The target is the phage tail assembly chaperone-like domain-containing protein from unclassified Chelatococcus.

Target sequence: MKRFVHYDPATLRIIQDNVGLDLVERPGLATAELPGNTPLGITDETHRIDPETLTVLPRPEAFTWGQALTVEAVRILRNGELIVTDAFMVPDRPISSELRDAWATYRQALRDLPDAGDAAAMVAAWPIRPDGIDAVIHLRTD

Starting minibinder sequence: MKYFLKAKPIGEMTEEEVVSALEKIKEKHPDVLLYANFEVDKKGKPVPKDIIVYASEEISLDFLKEIVKQGFEVIEIEELQ

This is the structural model for those sequences.
Amino acid sequence: MKRFVHYDPATLRIIQDNVGLDLVERPGLATAELPGNTPLGITDETHRIDPETLTVLPRPEAFTWGQALTVEAVRILRNGELIVTDAFMVPDRPISSELRDAWATYRQALRDLPDAGDAAAMVAAWPIRPDGIDAVIHLRTD
Amino acid sequence: MKYFLKAKPIGEMTEEEVVSALEKIKEKHPDVLLYANFEVDKKGKPVPKDIIVYASEEISLDFLKEIVKQGFEVIEIEELQ
Repeated sequence: MKRFVHYDPATLRIIQDNVGLDLVERPGLATAELPGNTPLGITDETHRIDPETLTVLPRPEAFTWGQALTVEAVRILRNGELIVTDAFMVPDRPISSELRDAWATYRQALRDLPDAGDAAAMVAAWPIRPDGIDAVIHLRTD
Repeated sequence: MKYFLKAKPIGEMTEEEVVSALEKIKEKHPDVLLYANFEVDKKGKPVPKDIIVYASEEISLDFLKEIVKQGFEVIEIEELQ
């Protein structure tokens, strides 16, 4: 099965969360493919389209909208970030060894997050991506 | 593709039942493109919203019967320009 979303290319708002045997384009919308094991239930309130990569990322602030921030929720976010960053570890991807090592370091820090303690501690320990994006900026206390 | 069809579940269907239904429809009608889209309920649970079909040929009675057999109600059929 294929997992994908349709989004508005002008606004980058996610319109539909889809499953199918085929990756199907929708007229007037853009398509972003997801790993095949991505759970259903993606909405524009829970996820966003990254304007640089045109990939689906979680919205960290979604966990403040009537959901408790739990260790399990932060582990789900972490697992999603590991899945999204798998692409930088593929041997045939043409990136420098320095950039690959930076992504490997980021991913190791993600795997170590449960050592920080509770959900707030895990968010506080969450590293900044090598591309400068803070994946959990809206979950950090201001 | 010349034709568009939208259908929705007649009753409640699980994610697994929807996926199984798509597989059975595609097995009998391999020339269509089809997918299901999902929304979330108030608790954040994914629920099926509708299925979308694109076909290059006119929608046949046999196709419509398969849609109903798999637990969907046709909402819309349209010839695309």

All structures are computed models of the target–binder complex, and the binding outcomes drawn from them are predictions, not measurements.

## Mutant 1

The model suggests that Lys26→Phe + Val32→Lys + Phe38→Pro leaves affinity far below that of the starting design. Originally, binder Lys26 forms a salt bridge with target Asp22, which binder Val32 only grazes, and binder Phe38 hydrogen-bonds backbone to backbone with target Asp17. The mutant cannot be placed reliably. Proline lacks an amide hydrogen and may disrupt the strand pairing, although its effect is not isolated.

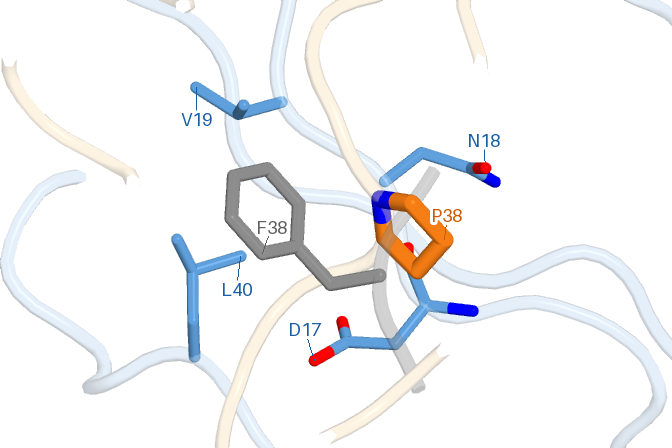
Phe38→Pro overlaid on the earlier pose near target Asp17, Val19 and Leu40, with the old side chain gray, the new one orange and target residues blue. The close-ups each come from a single predicted structure, whose polar contacts are dashed; some don't hold up in repeat predictions, and the text doesn't count them.

## Mutant 2

Under Pro46→Arg, predicted binding is far worse. Pro46, in binder strand 3, rests on target Leu40. The arginine reaches target Gly41 and hydrogen-bonds to target Asn37, but lies close to target Arg3, while binder Glu15 and Phe38 lose hold of Leu40. Charge repulsion and lost nonpolar packing probably outweigh the new contacts.

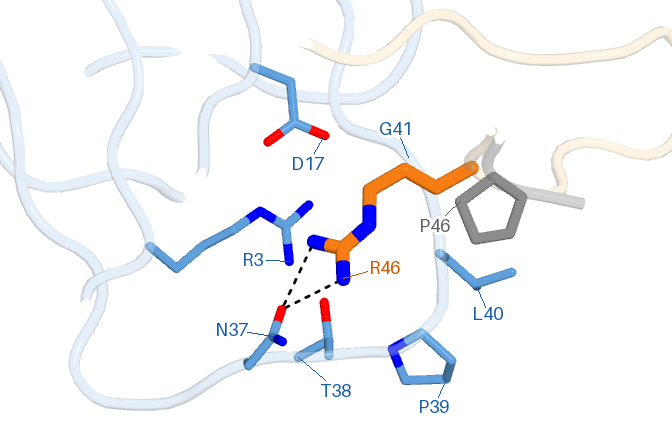
Pro46→Arg, with the old binder overlaid on the new pose, near target Arg3, Asn37, Leu40 and Gly41.

## Mutant 3

Tyr35→Trp + Ala36→Ile + Val40→Thr seems to hurt modelled binding severely. Along the starting binder's strand 2, Tyr35 lies against target Phe4, His6, Asn18 and Val24, Ala36 pairs with the backbone of target Val19, and Val40 meets target Gly41 and Thr43. No dependable complex emerges, possibly because added bulk at positions 35 and 36 holds the strands apart.

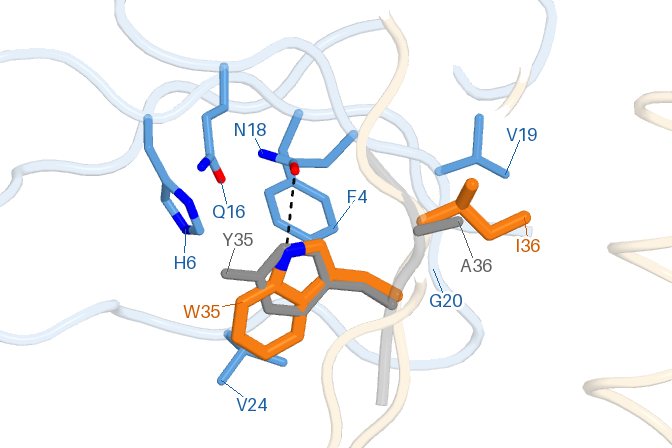
Tyr35→Trp + Ala36→Ile near target Phe4, His6, Asn18, Val19 and Val24.

## Mutant 4

The Lys6→Glu mutant behaves in the model as an improved binder. Neither side chain, on binder strand 1, touches the target consistently, although binder Tyr54 gains contact with target Pro27. The charge reversal may act indirectly, but the contacts do not show how. The change is carried forward in the best design so far.

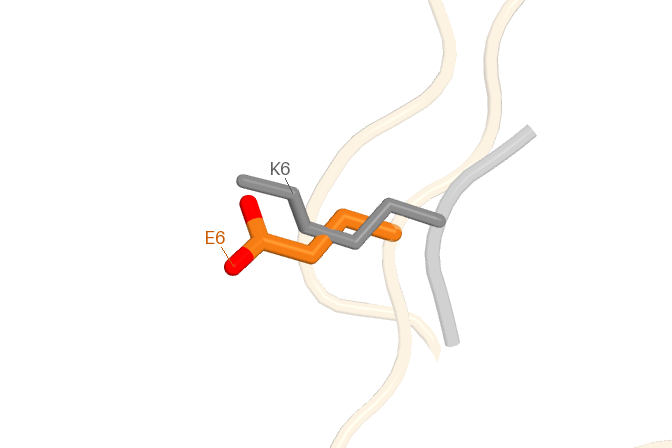
Lys6→Glu, with no target residue near enough to draw.

## Mutant 5

For Phe4→Met + Val19→Asp + Asp50→Glu, the predicted outcome is little change in affinity from the best design so far. A marginal contact with target Arg26 disappears at binder position 4 and appears at position 50. Binder Asp19 still meets target Met1, now joined by binder Leu22. These shifts appear minor, and the changes are not kept.

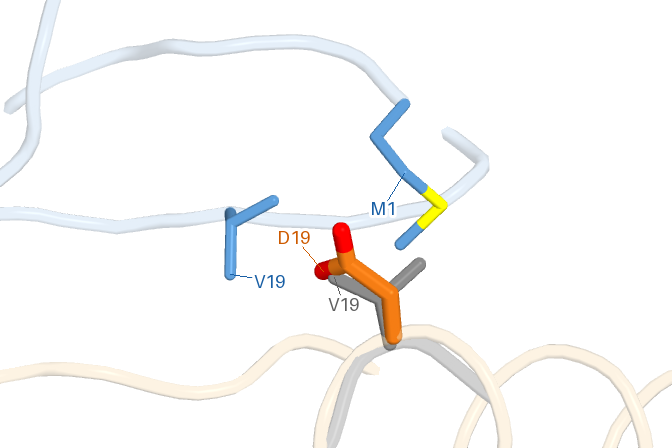
Binder Val19→Asp beside target Met1 and Val19.

## Mutant 6

The model suggests that Phe4→Met alone leaves affinity about where it was. Phe4, in binder strand 1, only brushes target Arg26, and methionine makes no lasting contact, so there is apparently little to lose.

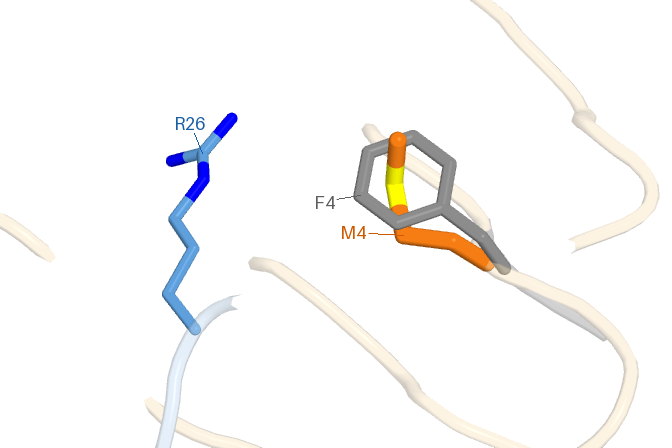
Binder Phe4→Met near target Arg26.

## Mutant 7

With Ala36→Gln, computed binding is far worse. Binder Ala36 hydrogen-bonds to target Val19 through the backbone, whereas the mutant has no trustworthy placement. Glutamine offers the same backbone groups, so its longer, polar side chain is the likely obstacle where the strands meet. The earlier loss involving isoleucine also fits a shortage of room here.

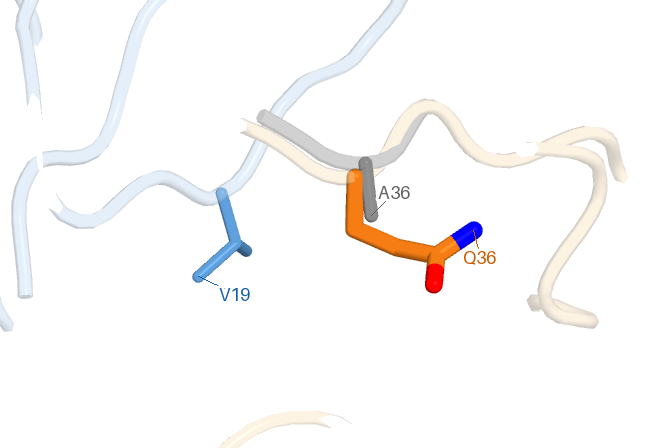
Ala36→Gln beside target Val19.

## Mutant 8

Ile10→Met + Tyr54→Phe + Val68→Glu seems to help predicted binding. On binder strand 3, Phe54 keeps the tyrosine's contacts with target Val24 and Pro27 and adds target Arg26. Binder Tyr35 also gains hydrogen bonds to target Gln16 and Arg26. Removing the hydroxyl at position 54 may let the ring settle against this target loop. Binder positions 10 and 68 make no persistent target contact, but could contribute indirectly. All three changes join the best design so far.

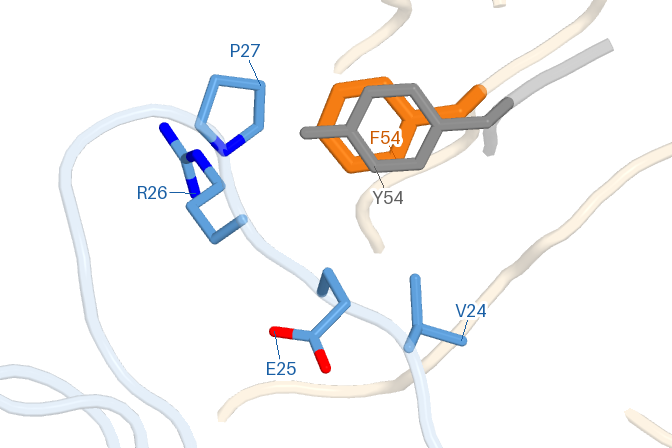
Tyr54→Phe beside target Val24, Arg26 and Pro27.

## Mutant 9

The Asp50→Glu + Leu64→Lys + Lys65→Arg mutant is predicted to bind about as well as the best design so far. The longer binder Glu50 just reaches target Gln16 and Arg26, apparently too lightly to matter. Positions 64 and 65, in binder helix 2, have no stable target partner before or after.

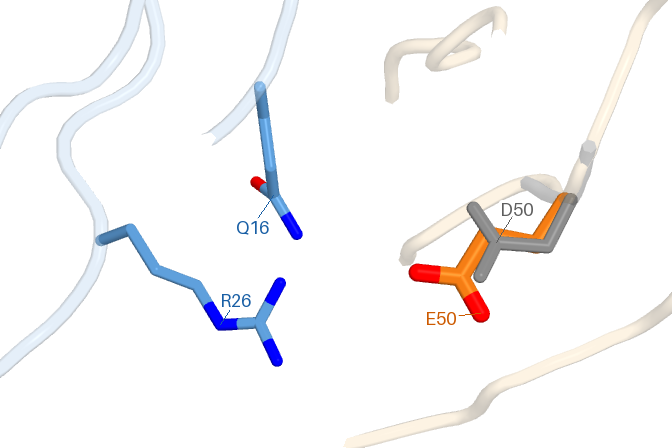
Asp50→Glu near target Gln16 and Arg26.

## Mutant 10

For Asp41→Asn, the prediction is essentially unchanged affinity. Although it lies on binder strand 2, position 41 does not steadily engage the target with or without its charge. Binder Pro46 picks up target Gly41 to no evident benefit.

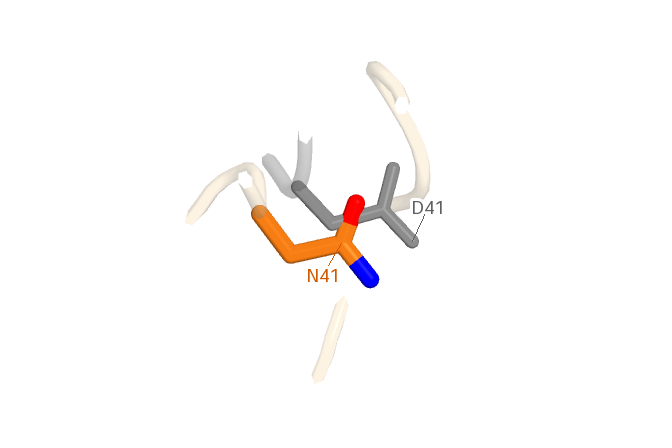
Asp41→Asn, with no target residue within drawing range.

## Mutant 11

According to the model, Phe4→Met + Val19→Asp + Glu23→Ile leaves affinity roughly as before. Binder Phe4 now rests against target Arg26, and methionine loosens that contact. In binder helix 1, Asp19 and Ile23 retain target Met1 and Leu21, respectively, suggesting that these contacts tolerate both charged and nonpolar side chains.

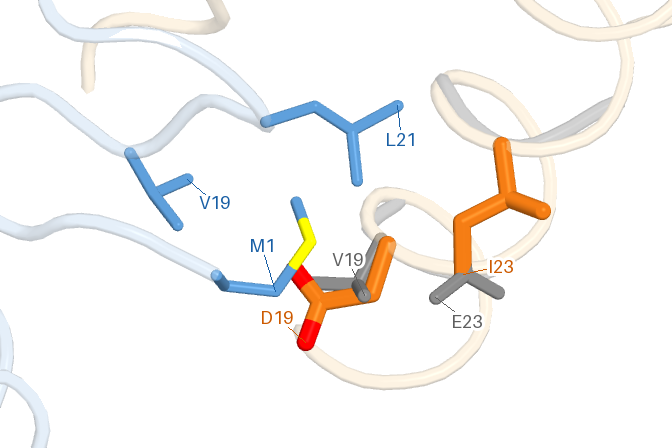
Glu23→Ile + Val19→Asp near target Met1, Val19 and Leu21.

## Mutant 12

Under Thr14→Asn + Val19→Asp + Leu61→Lys, modelled binding is largely unaffected. Binder positions 14, in a loop, and 61, in helix 2, form no regular contacts with the target. Binder Asp19 again preserves contact with target Met1, and new packing between binder Leu22 and target Val19 brings no apparent net gain.

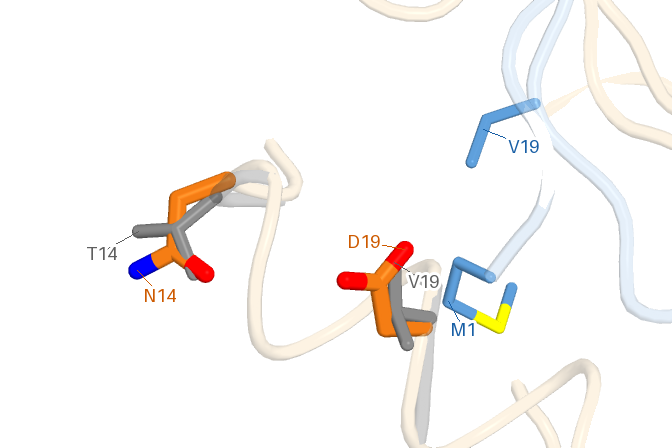
Val19→Asp + Thr14→Asn, shown with target Met1 and Val19.

## Mutant 13

Lys26→Trp + Tyr35→Phe + Asn37→Ile appears to hurt predicted binding. Each new side chain keeps its predecessor's packing partners, but binder Trp26 gives up the salt bridge to target Asp22, and binder Phe35 lacks the hydrogen bonds to target Gln16 and Arg26. Binder Glu23 also leaves target Leu21. The missing polar interactions are a plausible cause, though no single change can be blamed.

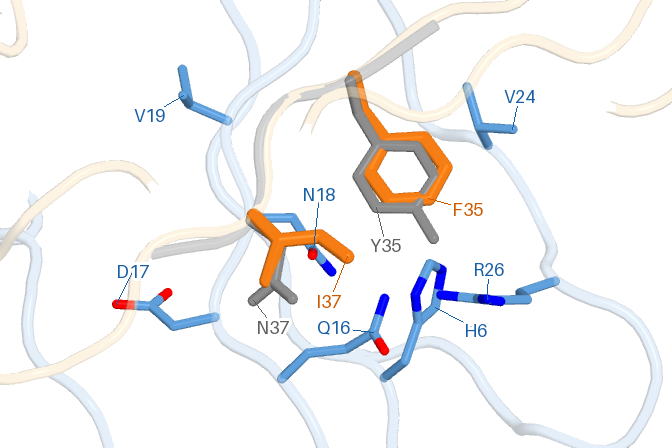
Tyr35→Phe + Asn37→Ile near target His6, Gln16, Asn18, Val24 and Arg26.

## Mutant 14

The Tyr35→Leu mutant behaves as a weaker binder in the model. Leucine still touches target Phe4, Asn18 and Val24, but loses target His6 and the hydrogen bonds to target Gln16 and Arg26. This partly polar patch seems to reward tyrosine's reach and hydroxyl beyond hydrophobicity alone.

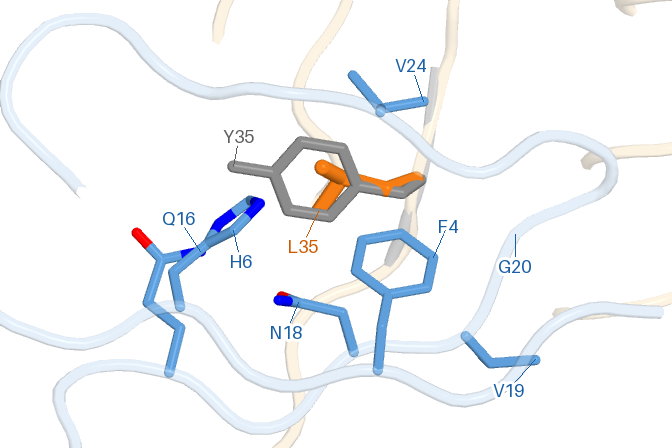
Tyr35→Leu among target Phe4, His6, Gln16, Asn18 and Val24.

## Mutant 15

For Leu33→Asp + Phe38→Tyr + Pro46→Val, the expected outcome is no appreciable change in affinity. Binder Asp33 stays on target Val24, and binder Tyr38 preserves both the backbone bond to target Asp17 and the packing against target Val19 and Leu40. Binder Val46 keeps target Leu40 and adds Gly41, probably fitting because it is small and uncharged, unlike arginine. Binder Glu23 loses target Leu21 and binder Lys26 loses its salt bridge, so neither interaction appears essential.

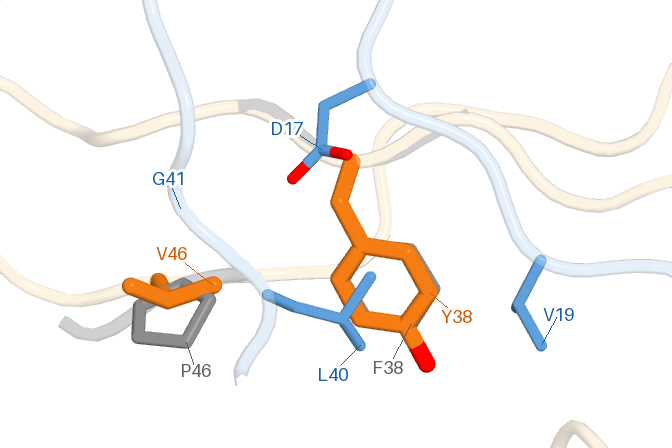
Phe38→Tyr + Pro46→Val near target Asp17, Val19, Leu40 and Gly41.

## Mutant 16

The model indicates that Glu23→Ile leaves affinity much the same. Either side chain lies against target Leu21, and giving that leucine a more hydrophobic neighbor on binder helix 1 offers no evident advantage.

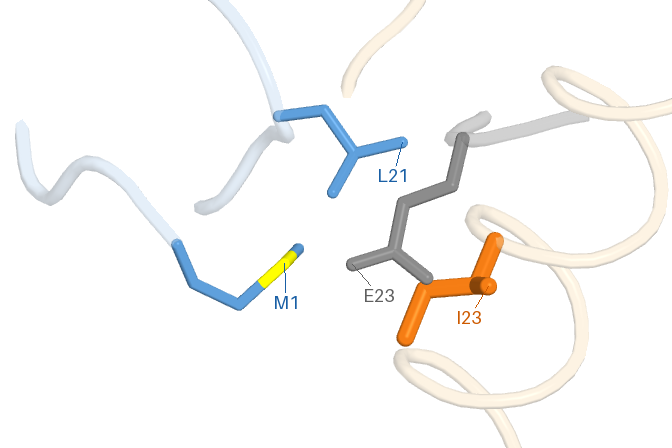
Glu23→Ile beside target Met1 and Leu21.

## Mutant 17

With Leu22→Val + Lys26→Val + Phe38→Tyr, predicted binding is far worse. Binder Leu22 skims target Met1, Val19, Gly20 and Leu21, whereas Val22 settles on Met1 alone. Binder Val26 keeps target Leu21 but cannot form the salt bridge, binder Glu23 loses Leu21, and the binder shifts on the target. Binder Tyr38 retains its contacts and is tolerated in mutant 15, so suspicion falls on the valines, whose short, β-branched side chains may unsettle helix 1.

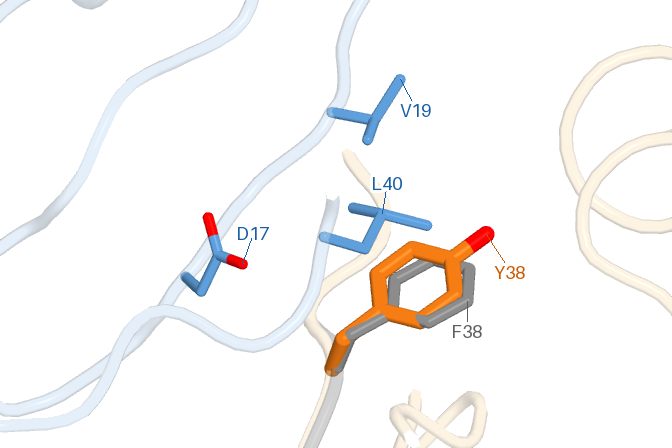
Phe38→Tyr near target Asp17, Val19 and Leu40.

## Mutant 18

Phe4→Met, now made on the design carrying Phe54, seems neutral for modelled binding. The binder's Phe4 ring lies against target Arg26, while methionine scarcely reaches it, implying that this contact contributes little.

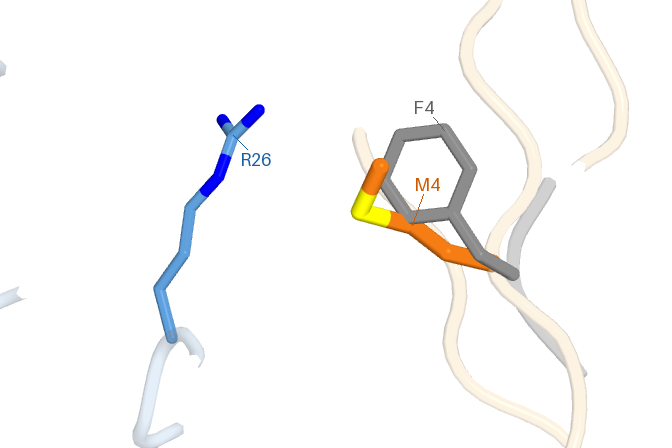
Binder Phe4→Met alongside target Arg26.

## Resulting design

The best design overall carries Lys6→Glu + Ile10→Met + Tyr54→Phe + Val68→Glu. It is predicted to bind better than the starting design, through a confidently modelled interface.

Final sequence: MKYFLEAKPMGEMTEEEVVSALEKIKEKHPDVLLYANFEVDKKGKPVPKDIIVFASEEISLDFLKEIEKQGFEVIEIEELQ

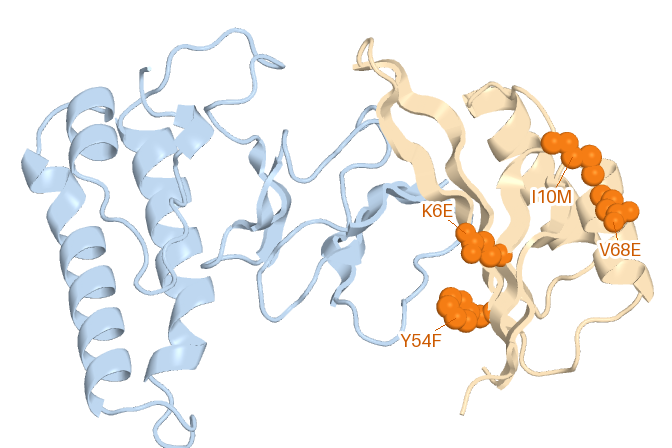
The whole final complex, with the target pale blue, the binder pale orange and side chains that differ from the start as orange spheres.

The predictions favor a binder whose strand 2 pairs with the target backbone, position 36 with target Val19 and position 38 with target Asp17. Along that strand, they favor tyrosine at 35 for combined packing and hydrogen bonding, a small alanine at 36, and an aromatic ring at 38 over target Val19 and Leu40. On strand 3, they favor a compact, uncharged residue at 46, such as proline or valine, and support phenylalanine at 54 against target Val24, Arg26 and Pro27, although that change is never tested alone. Glutamate is preferred to lysine at binder position 6, while positions 4, 19 and 23 tolerate the alternatives tried.

The predictions argue against leucine at binder position 35, a long side chain at 36, and positive charge at 46 near target Arg3. With less certainty, because the evidence comes from combined changes, they also discourage removing the hydroxyl at 35, placing proline at 38, and putting valines at 22 and 26 in helix 1.